# Fitting a nanobody to the cyclin-dependent kinases regulatory subunit

The site on this eukaryotic cyclin-dependent kinases regulatory subunit posed a problem of mixed chemistry. Its strands displayed tyrosine, histidine and arginine beside aliphatic side chains, and its loops interspersed charges with nonpolar groups. A binder had to cover the greasy surfaces while compensating any polar groups it took away from water.

Target sequence: MGEDEGSKQIYYSDKYFDEQYEYRHVTLPRELLKQVPKTHLMSEEEWRSLGVQQSLGWVHYMIHEPEPHILLFRRPLSKDEQK

Starting nanobody: QVQLVESGGGLVQAGGSLRLSCAASRYTSSVNVMAWFRRAPGKEREFVAAIHLPAGFTYYADSVKGRFTISRDHAKNTVSLQMNSLRPEDTAVYYCAIWRARLGRFGVEEAEYWGQGTRVTVSA

Predicted complex (target, then binder):
């Protein structure tokens, strides 16, 4: 167990919904800003490498350029949830 | 294909208010960002305001902060721009736009669809 000095508080928003998707945004510590890609959407492997921990199926679907450390995620609702 | 319909433009005296609306029709996927741009006579289109529809984040050009408010209507893919404390330099054709790929840098070339515009004239 290395040092805990690099422990960063990652904020996970509550979920919100439209008819097709559930959504969440995740706010990284400002210190990670330089590591956030500015020109492409991150793969699951990429955003997990930044320390984001969430269940499967979340897609980084839009870059929030004014505050790029706020990561915008969505995943499809199940058929039962899409009513 | 998507069509954008702006409404609410008109003539108003300086210090007055107008409320613009923009609705997207024939939509086949979720719209993530709707934005307003404007073009004053002899100038290029400039960003005014945007809203990220799922999250509710709003963004404003410095020239309109505190005076303009963008908000979503409960109607699907409809946004309004409340313009208060209007000045003659706010005179322009106001365009609604849809922005899919990213929320931030609001260059004209990054918008996916444009409306035909609604004219706002602010008299001295």
């Amino acid at each position: 167990m290395g040092e805990d000095e690099g422990s960063k508080q990652i904020y996970y928003s509550d979920k919100y919904f439209d008819e097709q998707y559930e959504y969440r945004h995740v706010t990284l510590p400002r210190e990670l800003l330089k590591q956030v890609p500015k020109t492409h959407l991150m793969s699951e492997e990429e955003w997990r490498s930044l320390g984001v921990q969430q269940s499967l199926g979340w897609v980084h679907y839009m870059i929030h350029e004014p505050e790029p450390h706020i990561l915008l995620f969505r995943r499809p609702l199940s058929k039962d949830e899409q009513k | 294909q998507v069509q954008l319909v702006e409404s609410g433009g008109g003539l108003v005296q300086a210090g007055g208010s107008l409320r613009l609306s923009c609705a997207a029709s024939r939509y086949t996927s979720s719209v993530n960002v709707m934005a307003w741009f404007r073009r004053a006579p002899g100038k290029e289109r400039e960003f005014v305001a945007a809203i990220h529809l799922p999250a509710g984040f709003t963004y404003y050009a410095d020239s309109v902060k505190g005076r303009f408010t963008i908000s979503r209507d409960h109607a699907k893919n409809t946004v309004s721009l409340q313009m208060n404390s209007l000045r003659p330099e706010d005179t322009a054709v106001y365009y609604c736009a849809i922005w899919r790929a990213r929320l931030g840098r609001f260059g004209v070339e990054e918008a996916e669809y444009w409306g035909q515009g609604t004219r706002v004239t602010v008299s001295a």

All structures and binding outcomes here were computed, and none was measured. Residues are numbered sequentially along each chain, without an antibody scheme. Each step mutated the parent, the best nanobody so far, in one of its binding loops, CDR1, CDR2 or CDR3.

## The binding loops across the target face

Introduced into the parent, Ala55Gln produced a predicted loss in binding. This CDR2 alanine had rested against the target's Tyr16, whereas the glutamine could not be placed reliably. A methyl group probably suited the ring better than a long polar chain did.

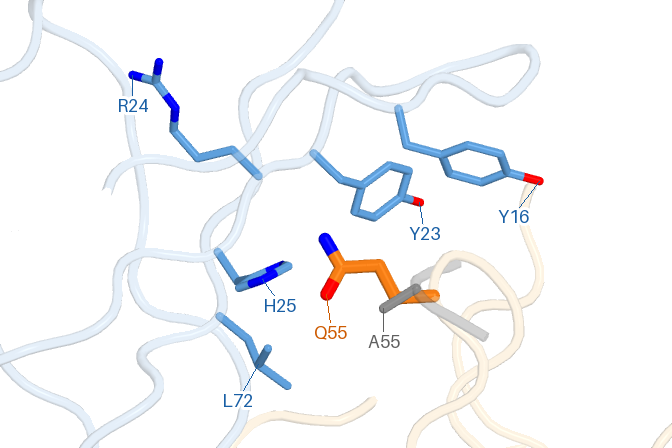
Ala55Gln near target Tyr16 and Tyr23, with the old side chain gray, the new one orange and target residues blue. Dashes in these pictures mark polar contacts in a single prediction; the text counts only contacts that most of the models share.

Edited by Arg102His, the nanobody was expected to bind about as strongly, and the parent was kept. The CDR3 arginine had hydrogen-bonded to the target's Lys38 backbone, leaned on Ile63 and formed a salt bridge with Glu65. Histidine only grazed target Met62, and binder Arg105 lost its contact with Glu65. These losses left the even result unexplained.

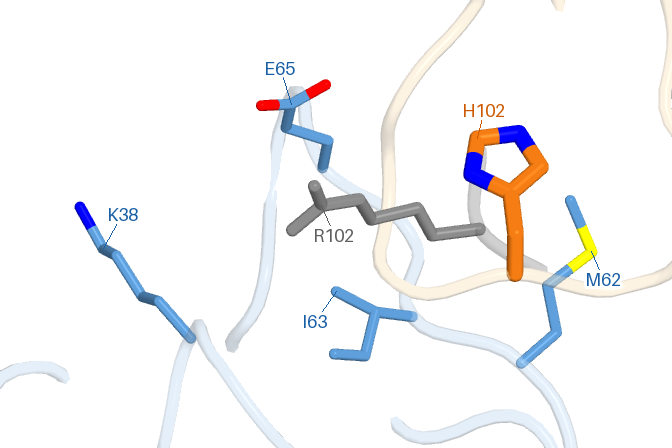
Arg102His with target Lys38, Met62, Ile63 and Glu65.

With Leu103Gly applied, modelled binding was reduced. The CDR3 leucine had lain against target Met62 and His64, its backbone hydrogen-bonded to that of Ile63. The variant had no dependable pose, but glycine presumably removed nonpolar surface and loosened the loop.

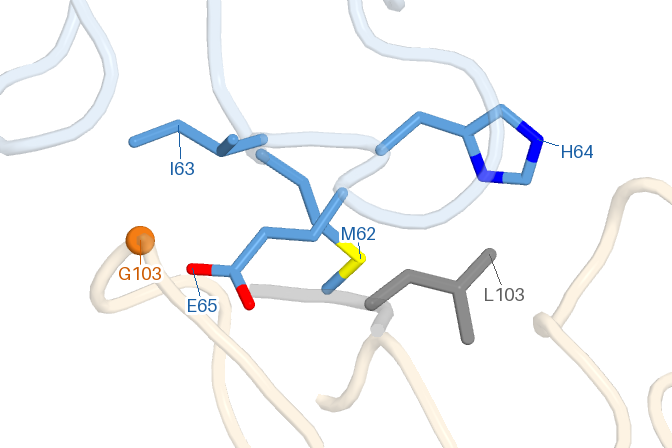
Leu103Gly laid onto the parent's pose, with target Met62, Ile63 and His64.

Ser30Ala produced no net change in predicted binding and was not adopted. It removed a CDR1 hydroxyl hydrogen-bonded to target Asp18. That bond may have been worth little, as is common where water competes, although the alanine's placement was uncertain.

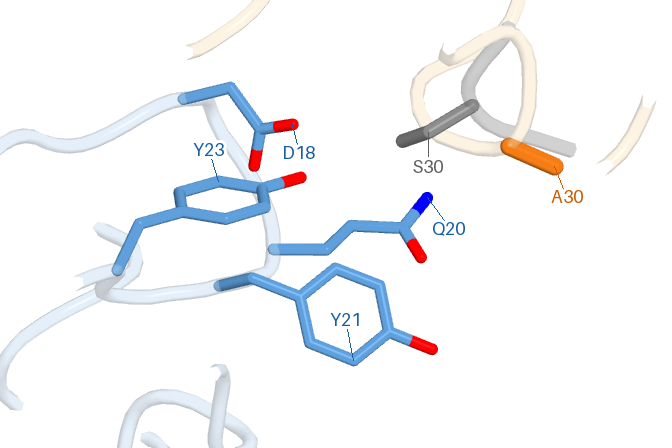
Ser30Ala with target Asp18, Gln20 and Tyr21.

Carrying Phe57Ser, the nanobody was predicted to bind less strongly. The CDR2 ring had covered target His25, His64 and Ile70. Serine, which could not be confidently positioned, was probably too small and polar to span that patch.

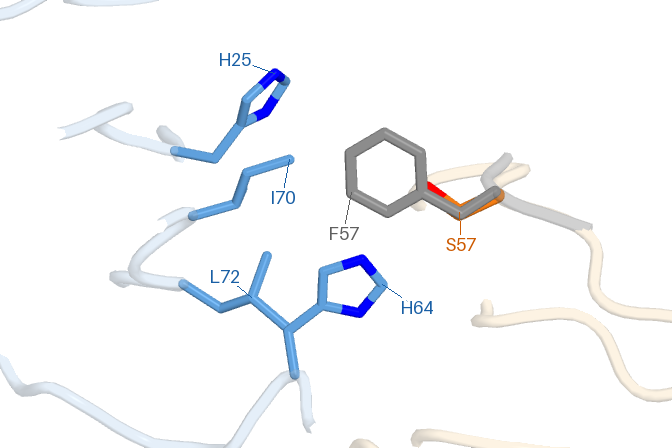
Phe57Ser laid onto the parent's pose, with target His25, His64 and Ile70.

With Leu103Pro, computed binding fell. No reliable pose emerged, but proline lacks an amide hydrogen and restricts the backbone, so it may have disrupted the main-chain pairing that leucine had made with target Ile63.

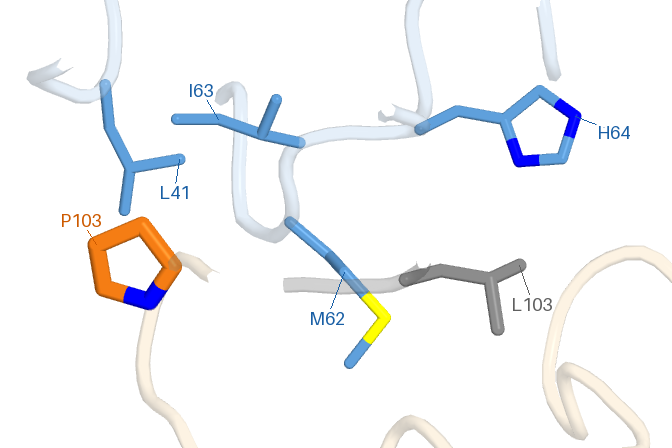
Leu103Pro laid onto the parent's pose, with target Met62, Ile63 and His64.

Phe57Asp brought a predicted loss in binding. The aspartate's position was unresolved. Replacing the ring beside target His25, His64 and Ile70 plausibly sacrificed packing, and a carboxylate would be costly to shield from water there.

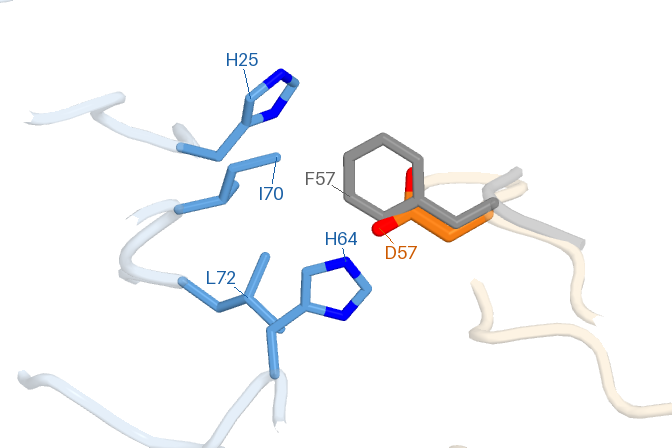
Phe57Asp laid onto the parent's pose, with target His25, His64 and Ile70.

After Pro54Phe, the nanobody was expected to bind more weakly. The CDR2 proline had nestled against target Tyr16 and Tyr23, while phenylalanine found no trustworthy placement. Proline's compactness and rigidity may have mattered more than added aromatic surface.

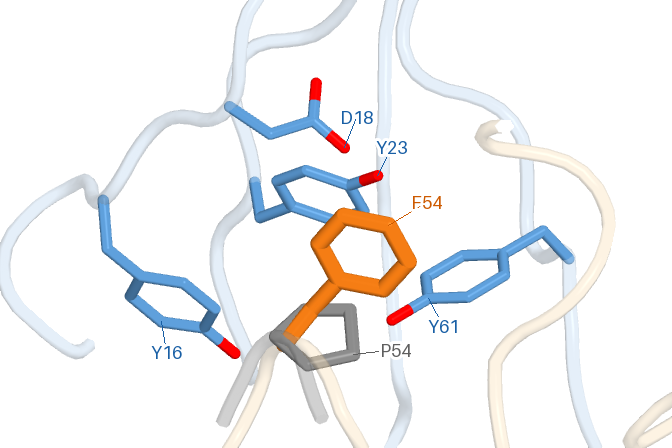
Pro54Phe laid onto the parent's pose, with target Tyr16 and Tyr23.

## CDR3 beside the target's Met62 loop

With Leu103His applied, predicted binding was roughly maintained, and the parent stayed. Histidine merely brushed target Met62, without leucine's contacts to Ile63 and His64. Binder Asn32 also lost Met62, but framework Lys76 gained a salt bridge to target Glu19, which may have compensated.

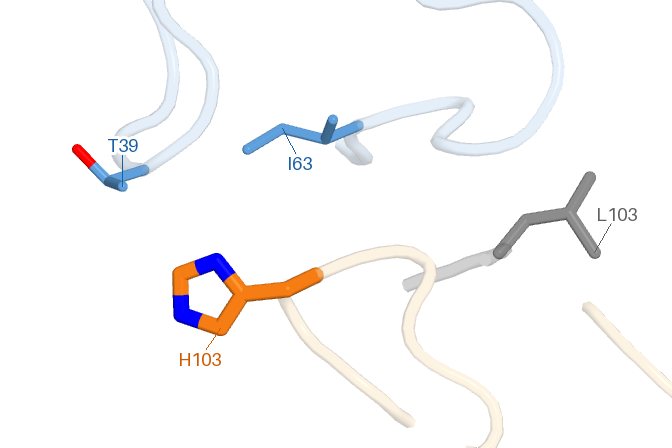
Leu103His near target Thr39 and Ile63, with the parent laid onto the new pose.

Introduced into the parent, Leu103Phe produced a predicted gain and was carried forward. Leucine's packing and backbone bond gave way to glancing contacts with target Ile63 and Glu65, while binder Ser30 gained a hydrogen bond to target Gln20. The local contacts did not explain the gain, which may have reflected a shift in how the whole nanobody sat.

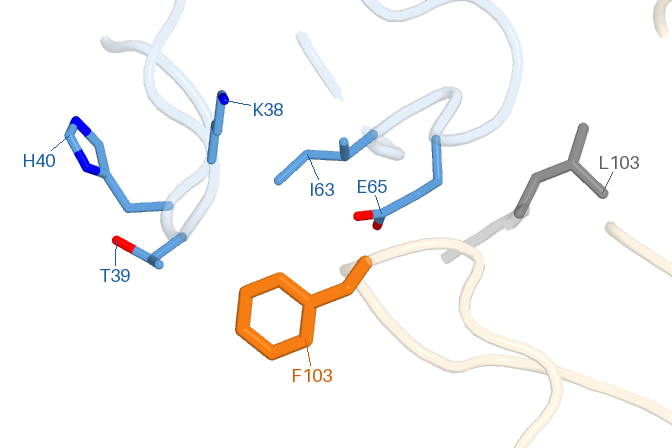
Leu103Phe near target Lys38, Ile63 and Glu65, with the parent laid onto the new pose.

## CDR1 and CDR2 over the target's strands

Edited by Ser30Gln, the new parent was predicted to bind less strongly. Serine had hydrogen-bonded to target Asp18 and Gln20 and touched Tyr21. Glutamine only skimmed Asp18, Tyr21, Tyr23 and Arg74, although binder Asn32 gained contact with target Tyr61. Since alanine had been tolerated earlier, excess length seemed a likelier cause than the missing hydroxyl alone.

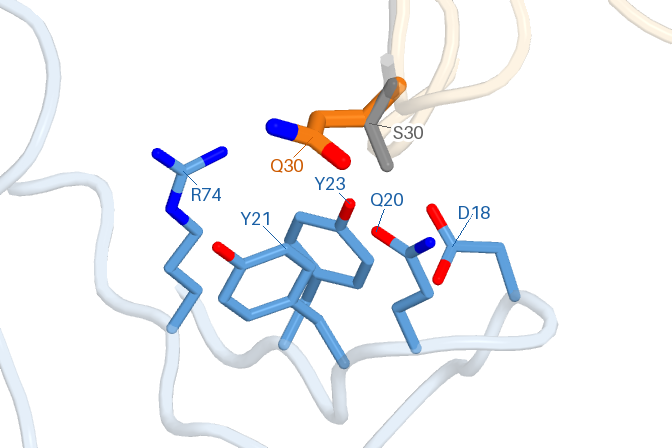
Ser30Gln with target Asp18, Gln20, Tyr21, Tyr23 and Arg74.

With Phe57Tyr applied, modelled binding was sharply reduced. Phenylalanine had sat among target His25, His64, Ile70 and Leu72, and tyrosine yielded no credible pose. Its added hydroxyl perhaps lacked room or a hydrogen-bond partner. Together with serine and aspartate, this suggested a patch intolerant of polar groups.

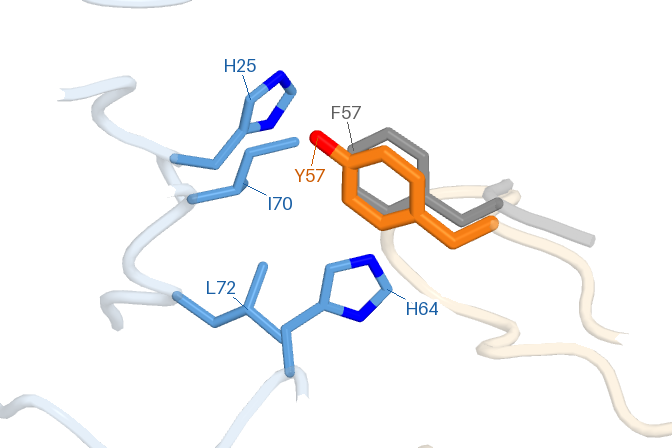
Phe57Tyr with target His25, His64, Ile70 and Leu72.

His52Trp produced a large predicted loss. The CDR2 histidine had hydrogen-bonded to target Tyr61 and contacted Leu72. Tryptophan could not be placed with confidence, and its larger ring system probably could not reproduce that geometry.

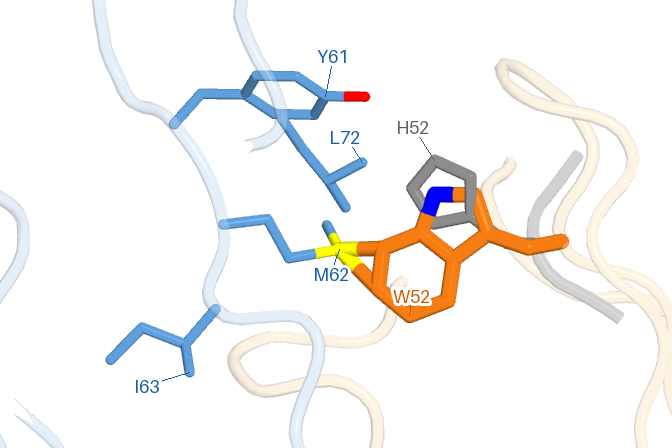
His52Trp with target Tyr61, Met62 and Leu72.

## Around the target's Met62 and Tyr23

Carrying Ala101Gly, the nanobody was expected to bind more strongly, and it became the parent. Both residues at this CDR3 position made only marginal contact with target Met62, but binder Asn32 gained a hydrogen bond to target Tyr23. The benefit was presumably indirect, perhaps arising from glycine's greater backbone freedom.

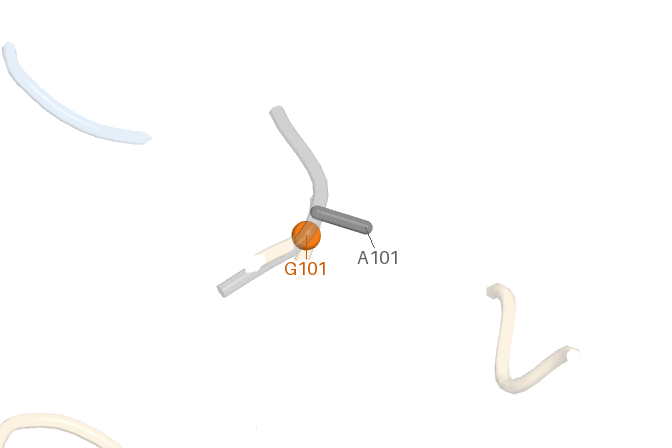
Ala101Gly, with no target residue close enough to be drawn.

With Asn32Leu applied, predicted binding was enhanced, and the mutation was kept. The CDR1 asparagine had hydrogen-bonded to target Tyr23 and Arg74, whereas leucine settled against Tyr23, Tyr61 and Met62. Hydrogen bonds largely replace bonds already made to water, so covering these rings and the methionine with a similarly sized hydrocarbon was plausibly worth more.

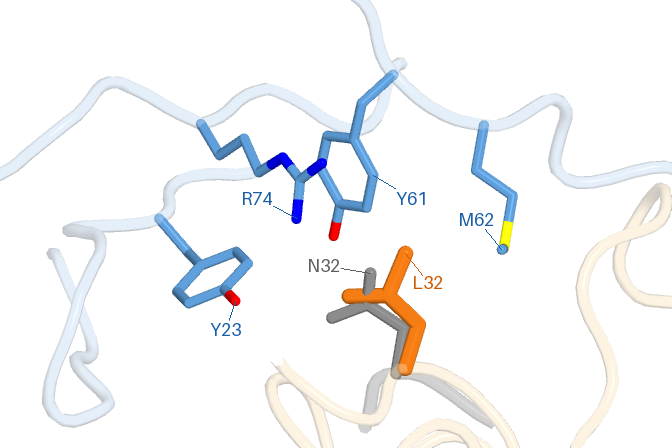
Asn32Leu with target Tyr23, Tyr61, Met62 and Arg74.

Introduced into that parent, Leu32Glu produced a computed loss in binding. Glutamate still touched target Tyr23 and Tyr61, adding a hydrogen bond to Tyr23 and a salt bridge with Arg74. However, it relinquished Met62, and binder Phe103 lost target Pro66. The new polar bonds apparently did not repay the lost packing and the cost of partly burying a charge.

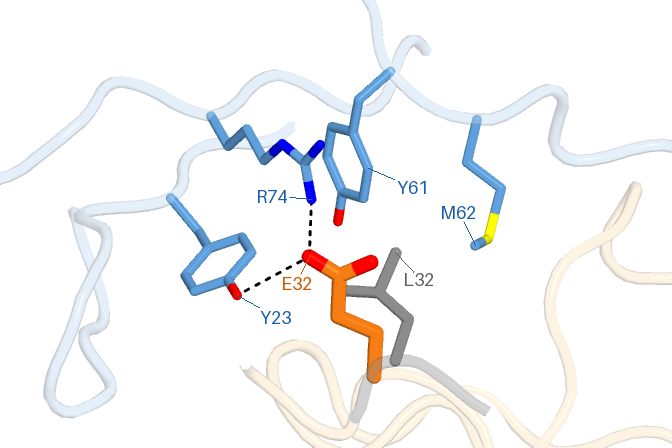
Leu32Glu with target Tyr23, Tyr61, Met62 and Arg74.

## CDR3 along the target's Ile63 and Glu65

Edited by Phe103Gly, the nanobody was predicted to bind far less strongly. In this parent, phenylalanine had lain against target His64 and Pro66, its backbone hydrogen-bonded to those of Ile63 and Glu65. Glycine held no persistent contact. Binder Thr28, Ser30 and Arg102 also lost their respective contacts with target Gln20, Tyr21 and Lys38, though binder Tyr59 gained packing and a hydrogen bond with His64. Such distant changes suggested that the ring helped seat the whole nanobody.

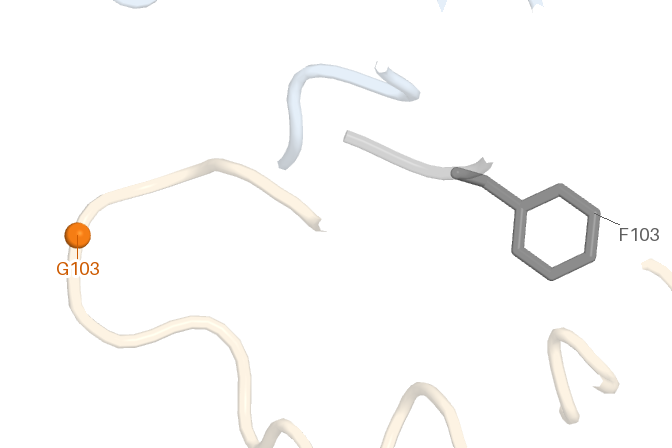
Phe103Gly, with the parent laid onto the new pose and no target residue close enough to be drawn.

With Arg102Phe applied, modelled binding was greatly reduced. Phenylalanine met target Leu41 and Ile63 but forfeited arginine's bond to the Lys38 backbone and its salt bridge with Glu65. Binder Thr28 lost target Gln20 and Ser30 lost Asp18 and Tyr21, while Tyr59 again engaged His64. Histidine had been tolerated in the starting design without the salt bridge, so phenylalanine's nonpolar bulk or the changed parent may have mattered as well.

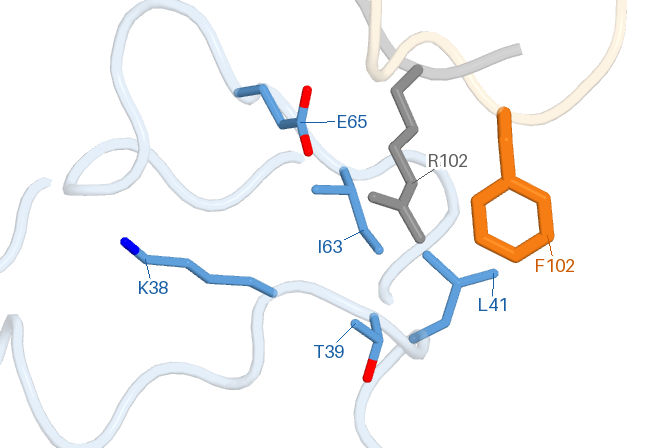
Arg102Phe with target Lys38, Leu41, Ile63 and Glu65.

## The interface as a whole

The best design combined Asn32Leu, Ala101Gly and Leu103Phe. It had a confidently modelled interface and was predicted to bind far better than the start.

Final nanobody: QVQLVESGGGLVQAGGSLRLSCAASRYTSSVLVMAWFRRAPGKEREFVAAIHLPAGFTYYADSVKGRFTISRDHAKNTVSLQMNSLRPEDTAVYYCAIWRGRFGRFGVEEAEYWGQGTRVTVSA

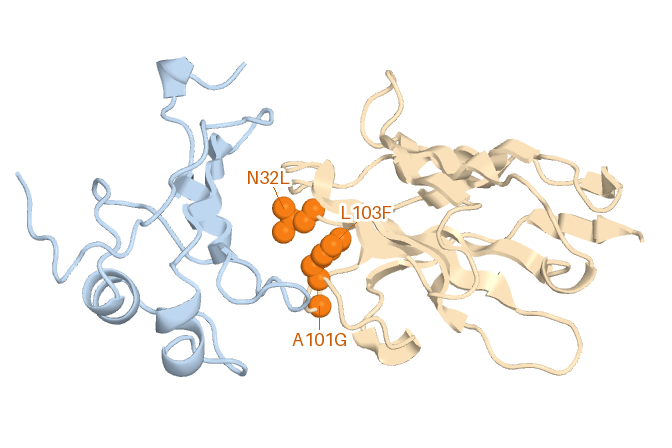
The final complex, with the target pale blue, the binder pale orange and side chains that differ from the start as orange spheres.

The predictions favored closely fitted nonpolar side chains at the heart of the interface: binder Leu32 against target Tyr23, Tyr61 and Met62, Phe57 against His25, His64 and Leu72, and Phe103 against His64 and Pro66, with its backbone paired to Ile63 and Glu65. Among polar residues, they favored keeping binder His52 for target Tyr61 and Arg102 for Lys38 and Glu65. Compact residues were preferred elsewhere in the binder, namely Ser30, Pro54, Ala55 and Gly101.

The predictions argued against bulkier replacements at binder positions 30, 52, 54 and 55, polar groups at 32 and 57, phenylalanine at 102, and glycine or proline at 103. On the target's Tyr23 and Met62 patch, they favored nonpolar coverage even over a salt bridge.